# Nanobody design against a Synechococcus DUF1257 protein

The target was a DUF1257 domain-containing protein from an unclassified Synechococcus.

Target sequence: MSHLSILPTALDDPERLQVVLQEQGYKVTRRTILFTLGSGHIPVEVLASKGSIRFGWRQLPGQQCLDLVTDLGHDAAHPFYQQLLSQIIRRYALHQAMTSIPGLQDQGYTVEAPQDFAVSR

Starting nanobody (both chains numbered sequentially): QVQLQESGGGLVQAGGSLRLSCAASGSYSSNNFTTWYRQAPGKQREWVATMVNGLFLIYASSVEGRFTLSRDNAKNTVYLQMNSLKPEDTAVYYCNLLDGGRNYWGQGTQVTVSS

In silico complex, binder last:
């Protein structure tokens, strides 16, 4: 049975998160409800879905950073889901760099990463 | 408040190597970007390379394959290893730290590559 999982993140920009998720093929809905079997419904600022995968991000009043909300319970630790989440976080950081570092986008560049961004998705 | 000190610049023959250091002092978050820029006389400042903390190294195409970023966390220092240097690499090299929306700059270190 699914369990609600809520984890703090360092992500604080829902607009950037939406762009990053859409670039990775997720359907994104803003300011909506993530429905769970055992916990009812959870308001989220961002909901990402692709096939059977659903990730939500909630921002509590007064909180700058988003909390990750999933209906995966213990399955959230599964390498498949962790790889998807890691890819989202890495793409978010890349997008932040591209928009925050003057001169970077004005010329050709190459990216070296500890992991392969092109391989699985 | 963060203070940055660049070092390692100098005069080197074309084809030679230098390693620049950007040493940070003070307190800052682990979610930051360390960037090297360079500026030749009479030219606009040029982005060279950025270390996205723990995730990516990004290089301008003009230096890709010749320049390598690395980090020594114990010393709070980011390095720029510059190999196969060319006269067009001659510039003052500046280190920038972007942390929490705030920019911190070093004083710059001169790199001169003779032909």
């Amino acid at each position: 049975m699914s369990h609600l999982s809520i984890l703090p993140t360092a992500l604080d920009d829902p607009e950037r998160l939406q762009v990053v998720l859409q670039e990775q093929g997720y359907k994104v809905t803003r300011r909506t409800i993530l429905f769970t079997l055992g916990s009812g419904h959870i308001p989220v600022e961002v909901l990402a879905s692709k096939g059977s995968i659903r990730f939500g991000w909630r921002q509590l009043p007064g909180q700058q950073c988003l909390d990750l909300v999933t209906d995966l319970g213990h399955d959230a630790a599964h390498p498949f889901y962790q790889q998807l989440l890691s890819q989202i976080i890495r793409r978010y950081a890349l997008h932040q760099a591209m928009t925050s570092i003057p001169g970077l986008q004005d010329q050709g560049y190459t990216v070296e990463a500890p992991q392969d961004f092109a391989v699985s998705r | 408040q963060v203070q940055l000190q660049e070092s390692g610049g100098g005069l080197v023959q074309a084809g030679g190597s230098l390693r620049l250091s950007c040493a940070a002092s003070g307190s800052y978050s682990s979610n930051n970007f360390t960037t090297w820029y360079r500026q030749a006389p009479g030219k606009q400042r040029e982005w060279v390379a950025t270390m996205v903390n723990g995730l990516f190294l990004i290089y301008a195409s003009s230096v890709e394959g010749r320049f390598t970023l690395s980090r020594d966390n114990a010393k709070n220092t980011v390095y720029l290893q510059m190999n196969s240097l060319k006269p067009e690499d001659t510039a003052v090299y500046y280190c920038n730290l972007l942390d929490g929306g705030r920019n911190y700059w070093g004083q710059g270190t001169q790199v001169t590559v003779s032909s």

All structures and binding changes here came from computational modelling, and none was measured.

Round 1. The edits to the binder were Y59D+L98A. Y59, in CDR2, had shared a backbone hydrogen bond with target T110 and rested against target E112, while L98, in CDR3, had touched target S100. The variant was predicted to be a poorer binder than the starting design, which remained the reference. No reliable bound structure emerged. An aspartate near E112 may have been repelled and an alanine may have been too short to reach S100, but the two effects could not be separated.

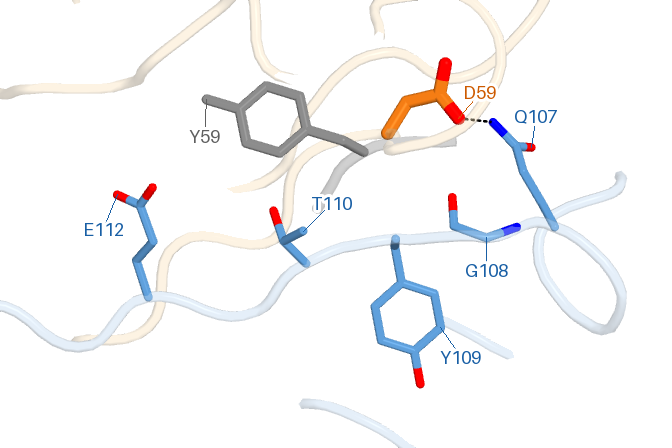
Y59D beside target Y109, T110 and E112, with the old side chain gray, the new one orange and target residues blue. Throughout, dashed lines are the polar contacts of just the one model drawn; a bond that most other predictions lack is treated as absent in the text.

Round 2. In N32T+L57N, CDR1 residue N32 had made no consistent target contact, and CDR2 residue L57 had paired its backbone with that of target E112. The edits appeared to improve predicted binding, and the variant became the reference. T32 stayed clear of the target. N57 kept the backbone pairing and added a hydrogen bond to E112, and the binder's framework W47 gained one to target Q107. An amide suits a neighbouring carboxylate, although neither edit was tested alone.

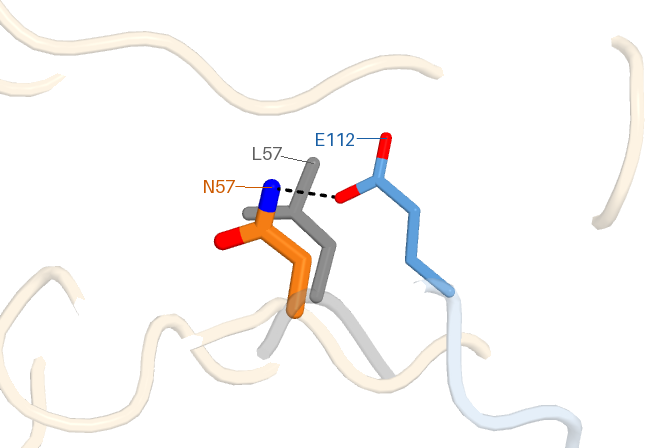
L57N next to target E112.

Round 3. N53Y replaced a CDR2 asparagine that had no lasting contact with the target. Computationally, this binder compared favorably with the reference and took its place. Y53 lay against target A93 and Q96 and hydrogen-bonded to Q96. The tyrosine probably reached helix surface that asparagine could not, with a ring to cover the small alanine and a polar tip for the glutamine.

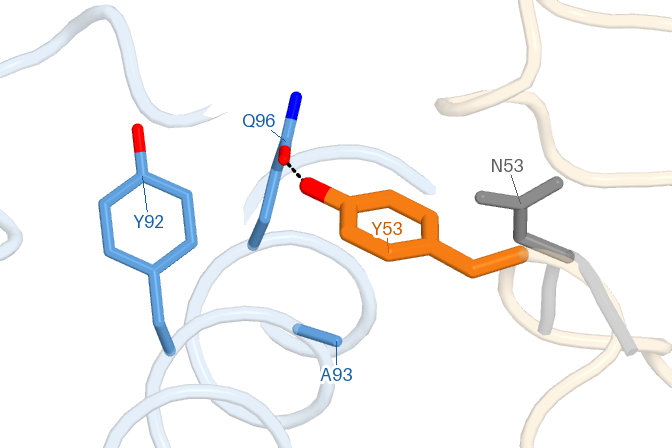
N53Y with target Y92, A93 and Q96.

Round 4. F56Y added a hydroxyl to a CDR2 ring that had nestled among target R90, A93, L94, V111 and F117. Predicted affinity fell sharply, and the edit was dropped. Y56 touched target I89, R90 and A93 but lost L94, V111 and F117. This largely nonpolar pocket probably had neither room nor a partner for the hydroxyl, forcing the ring to sit differently.

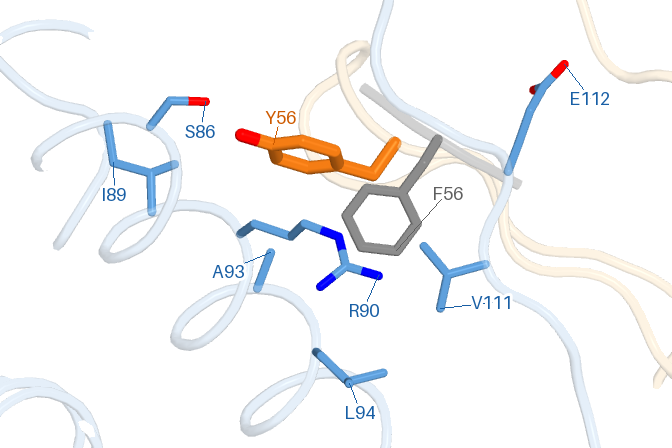
F56Y among target I89, R90, A93, L94 and V111.

Round 5. F56L+L98M changed the same pocket residue along with the CDR3 leucine that had touched target S100. Modelled recognition of the target was poorer than in the reference. M98 still met S100. L56 kept most of the pocket contacts but exchanged target F117 for A113, and binder N57 lost its extra hydrogen bond to target E112. Leucine may have filled the pocket less well, though this pair alone could not establish that.

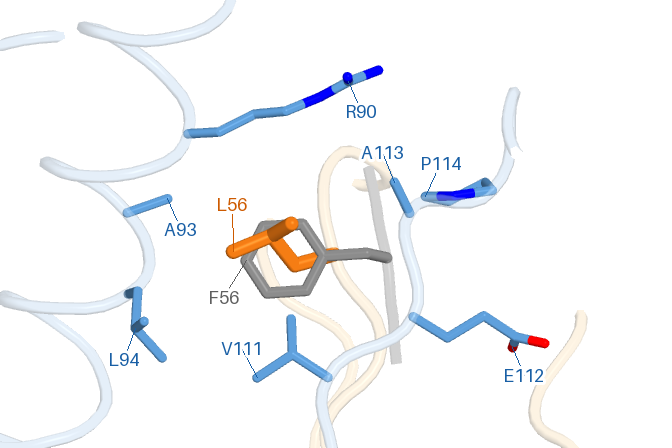
F56L with target R90, A93, L94, V111 and A113.

Round 6. F33L+N57L altered CDR1 residue F33, which had covered target Q96, A97 and I101, and removed the amide bonded to target E112. The result was a weaker predicted hit than the reference. L33 reached the same residues, and L57 kept the backbone pairing and touched target F117, but the extra bond to E112 disappeared. Binder L98 also left target S100. Either the smaller side chain at 33 or the missing amide could have contributed.

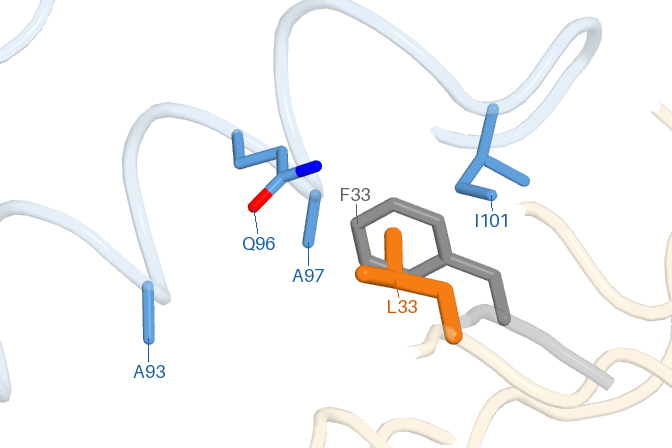
F33L against target Q96, A97 and I101.

Round 7. Y53L+Y59T replaced two CDR2 tyrosines, the first having engaged target A93 and Q96 and the second the backbone of target T110. The variant was likely a poorer binder than the reference, according to the prediction. T59 preserved the backbone bond, but L53 found no stable contact, and binder N57 and I58 loosened their hold on the target strand. Losing the tyrosine at 53 was a plausible cause, given round 3.

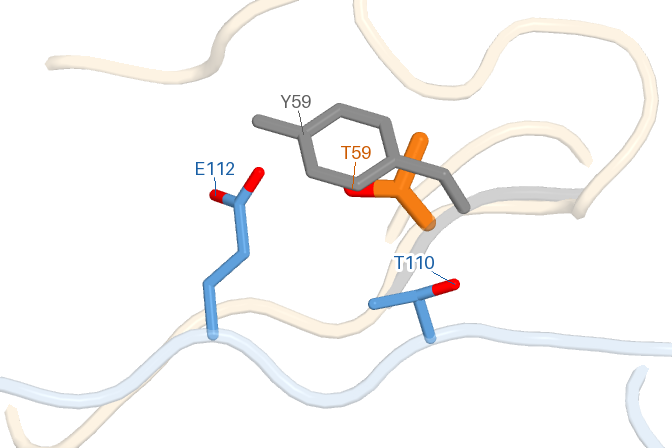
Y59T alongside target T110 and E112.

Round 8. In F56E+L98I, F56 had occupied the pocket between the target's helix and strand, and L98 had rested on target S100. The pair appeared to impair predicted binding severely. The binder shifted on the target, leaving E56 only grazing target R90 and I98 against target Q96. Burying a carboxylate among nonpolar residues is costly, and the nearby arginine apparently offered little compensation.

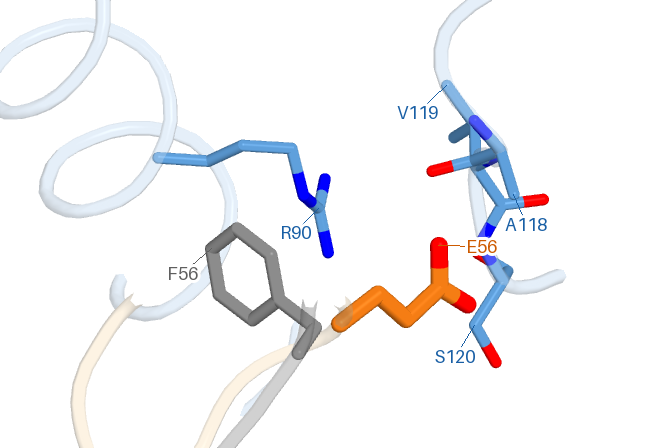
F56E with target R90, A118, V119 and S120, shown with the old binder laid onto the new pose.

Round 9. F56I+N57K changed the ring in the pocket and the adjacent asparagine bonded to target E112. Computationally, the variant bound far less favorably than the reference. K57 kept the backbone pairing and formed a salt bridge with E112, while I56 merely brushed target residues including R90, A93 and V111. The short, branched isoleucine probably left the pocket underfilled, and any benefit from the charge pair was insufficient to offset the loss.

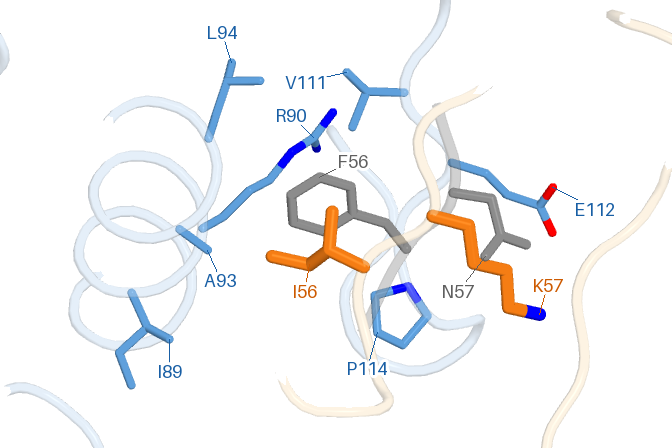
F56I+N57K near target R90, A93, V111 and E112.

Round 10. N57Q lengthened by one methylene the side chain that had touched and hydrogen-bonded to target E112. Predicted affinity decreased. Q57 retained only the backbone pairing. The longer, more flexible side chain probably placed its amide poorly, so similar chemistry did not reproduce the contact.

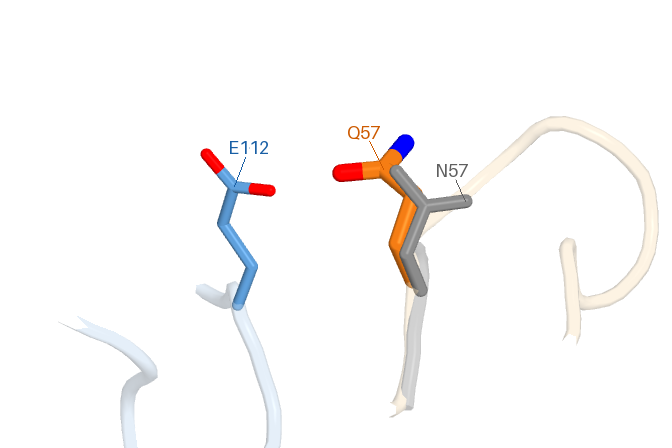
N57Q beside target E112.

Round 11. I58T replaced a CDR2 isoleucine that had pressed against Y109 and V111 on the target strand. Modelled recognition was much poorer than in the reference. T58 made only glancing contacts with these and with target L94, L104 and T110, and binder F56 lost target A93. A smaller, polar side chain likely left a gap in a hydrophobic patch.

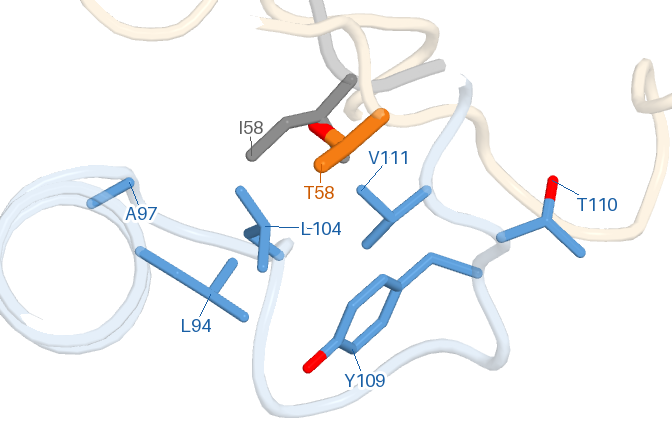
I58T among target L94, L104, Y109 and V111.

Round 12. F56L was tried alone, replacing the ring that had contacted target R90, A93, L94, V111 and F117. This binder was a weaker predicted hit than the reference. L56 lost R90 and F117 and picked up target A113, while binder I58 traded target V111 for L104. The edit was therefore sufficient for a setback like that of round 5, suggesting that hydrophobicity could not substitute for the ring's size and flat shape.

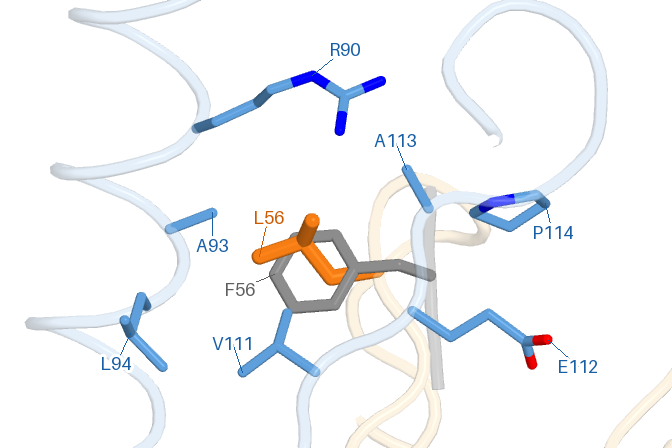
F56L in the pocket lined by target R90, A93, L94 and V111.

Round 13. Y53F+I58S removed the hydroxyl from the tyrosine bonded to target Q96 and shortened the residue lying on target Y109 and V111. The prediction made this a far poorer binder than the reference. It yielded no dependable complex from which to read contacts. Serine at 58 probably shared the shortcomings of threonine, so little could be concluded about Y53F itself.

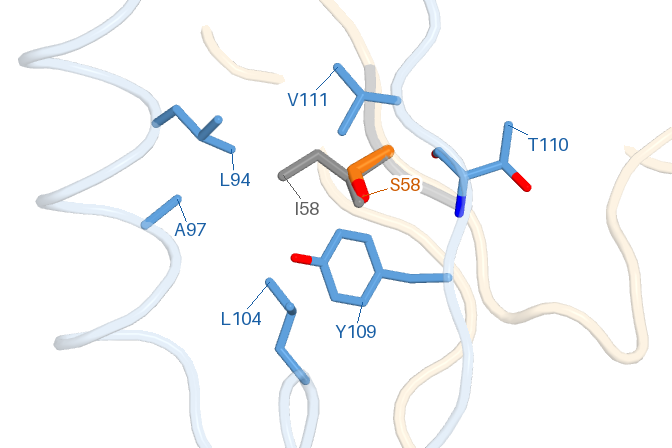
I58S near target L94, L104, Y109 and V111, with the variant laid onto the earlier design's pose.

Round 14. V52D introduced a charge in CDR2 where valine had sat against target A93. The edit appeared to damage predicted binding badly, and the binder could not be placed on the target with confidence. An aspartate facing this nonpolar stretch of helix would probably have had to shed water without gaining a polar partner.

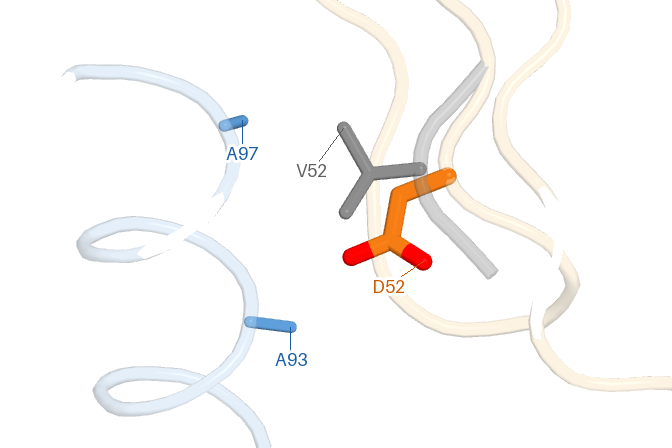
V52D opposite target A93 and A97, with the variant laid onto the earlier design's pose.

Round 15. N57F+I58M changed neighbours that had engaged the target strand, N57 at E112 and I58 at Y109 and V111. Computationally, the variant bound comparably to the reference, which was retained. F57 kept the backbone pairing and lay against E112 without the extra hydrogen bond. M58 held the isoleucine's contacts and also reached target L94 and L104. Both positions seemed to tolerate large nonpolar residues, although a gain at one could have masked a loss at the other.

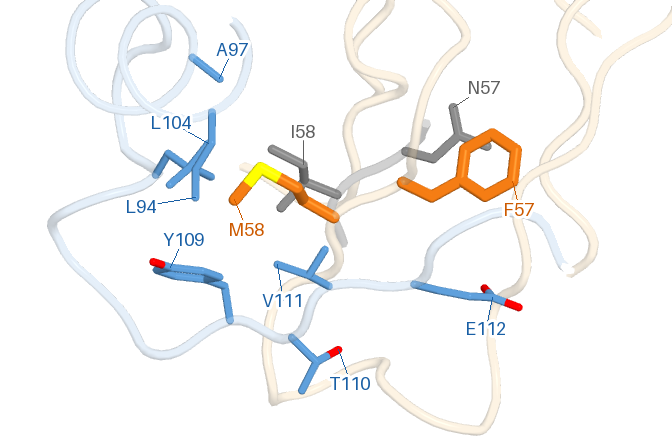
N57F+I58M with target L94, L104, Y109, V111 and E112.

Round 16. Y53N+F56V restored the original asparagine in place of the tyrosine on target A93 and Q96, and put valine in place of the pocket phenylalanine. Predicted affinity dropped steeply. N53 again had no consistent contact, and V56 only skimmed target R90, A93, V111 and E112. The first edit undid round 3, and the second probably left much of the pocket empty.

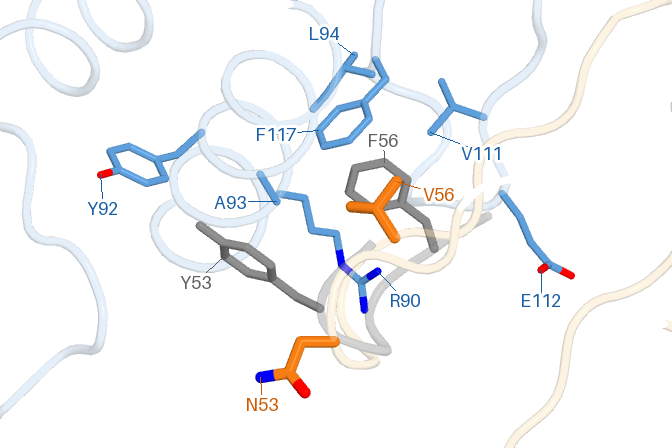
Y53N+F56V with target R90, A93, L94, V111 and F117.

Round 17. In N31D+Y53D, CDR1 residue N31 had hydrogen-bonded to the backbone of target A10, and Y53 had engaged target A93 and Q96. Modelled recognition was poorer than in the reference. D31 scarcely reached A10, D53 had no stable contact, and binder V52 lost target A93. Aspartate lacks both asparagine's hydrogen-bond donor and tyrosine's reach, so either edit may have mattered.

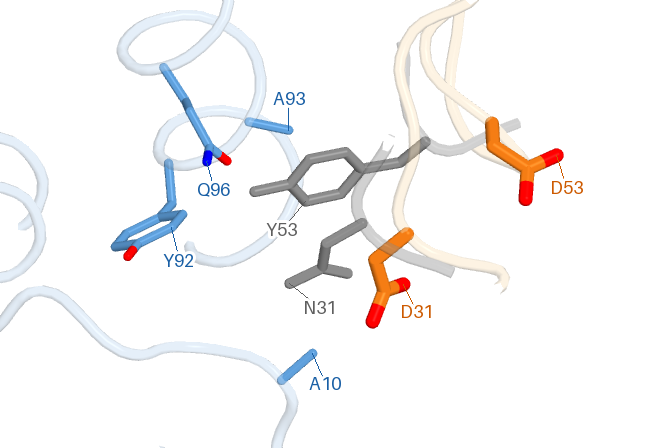
N31D+Y53D with target A10, A93 and Q96.

Round 18. L55G+N57L removed a CDR2 side chain that had only brushed target I89 and returned leucine to the position bonded to target E112. The variant was a stronger predicted hit and became the reference. G55 lay lightly against target E112, A113 and P114, and L57 kept the backbone pairing and touched E112. Binder G54 gained a backbone hydrogen bond to target R90, and F56 gained target A113 and P114 while leaving A93. Binder L98 lost target S100. Glycine may have let the loop turn more easily and settle closer, though it was never tested alone.

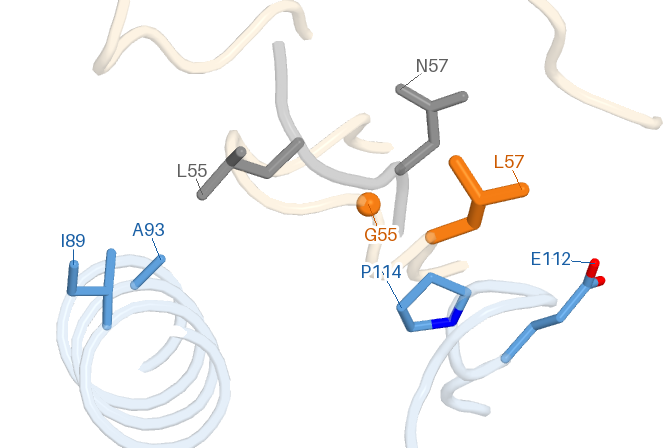
L55G+N57L near target I89, E112 and P114.

The round 18 design was the best overall and was predicted to bind far better than the start, with a confidently modelled interface. It carried N32T+N53Y+L55G, position 57 having returned to its original leucine.

Final sequence: QVQLQESGGGLVQAGGSLRLSCAASGSYSSNTFTTWYRQAPGKQREWVATMVYGGFLIYASSVEGRFTLSRDNAKNTVYLQMNSLKPEDTAVYYCNLLDGGRNYWGQGTQVTVSS

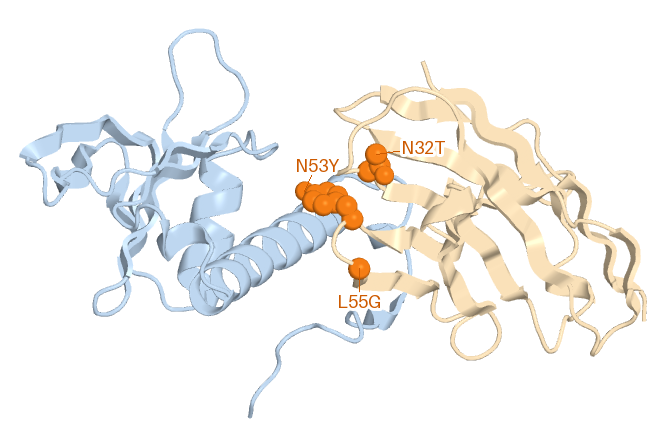
The final complex, with the target pale blue, the binder pale orange and side chains differing from the start as orange spheres.

The predictions favored a binder whose CDR2 paired with the target strand at T110 and E112 while filling the nonpolar surface between that strand and the helix. Binder position 56 did best with phenylalanine, as every variant replacing it fared worse. Position 58 called for a sizeable hydrophobic residue, isoleucine or possibly methionine. Valine suited position 52 opposite target A93, and tyrosine at 53 added a hydrogen bond to target Q96. Glycine at 55 accompanied a closer-fitting loop. Position 57 kept its backbone bond with varied side chains, and a polar contact to target E112 was dispensable.

Around this core, binder F33 covered target Q96, A97 and I101. Framework residues Y37, W47 and S61 held the target from P102 to Y109, but were never varied. The predictions argued against a hydroxyl, a charge or a smaller side chain at 56, small polar residues at 58, aspartate at 52, and glutamine in place of asparagine at 57.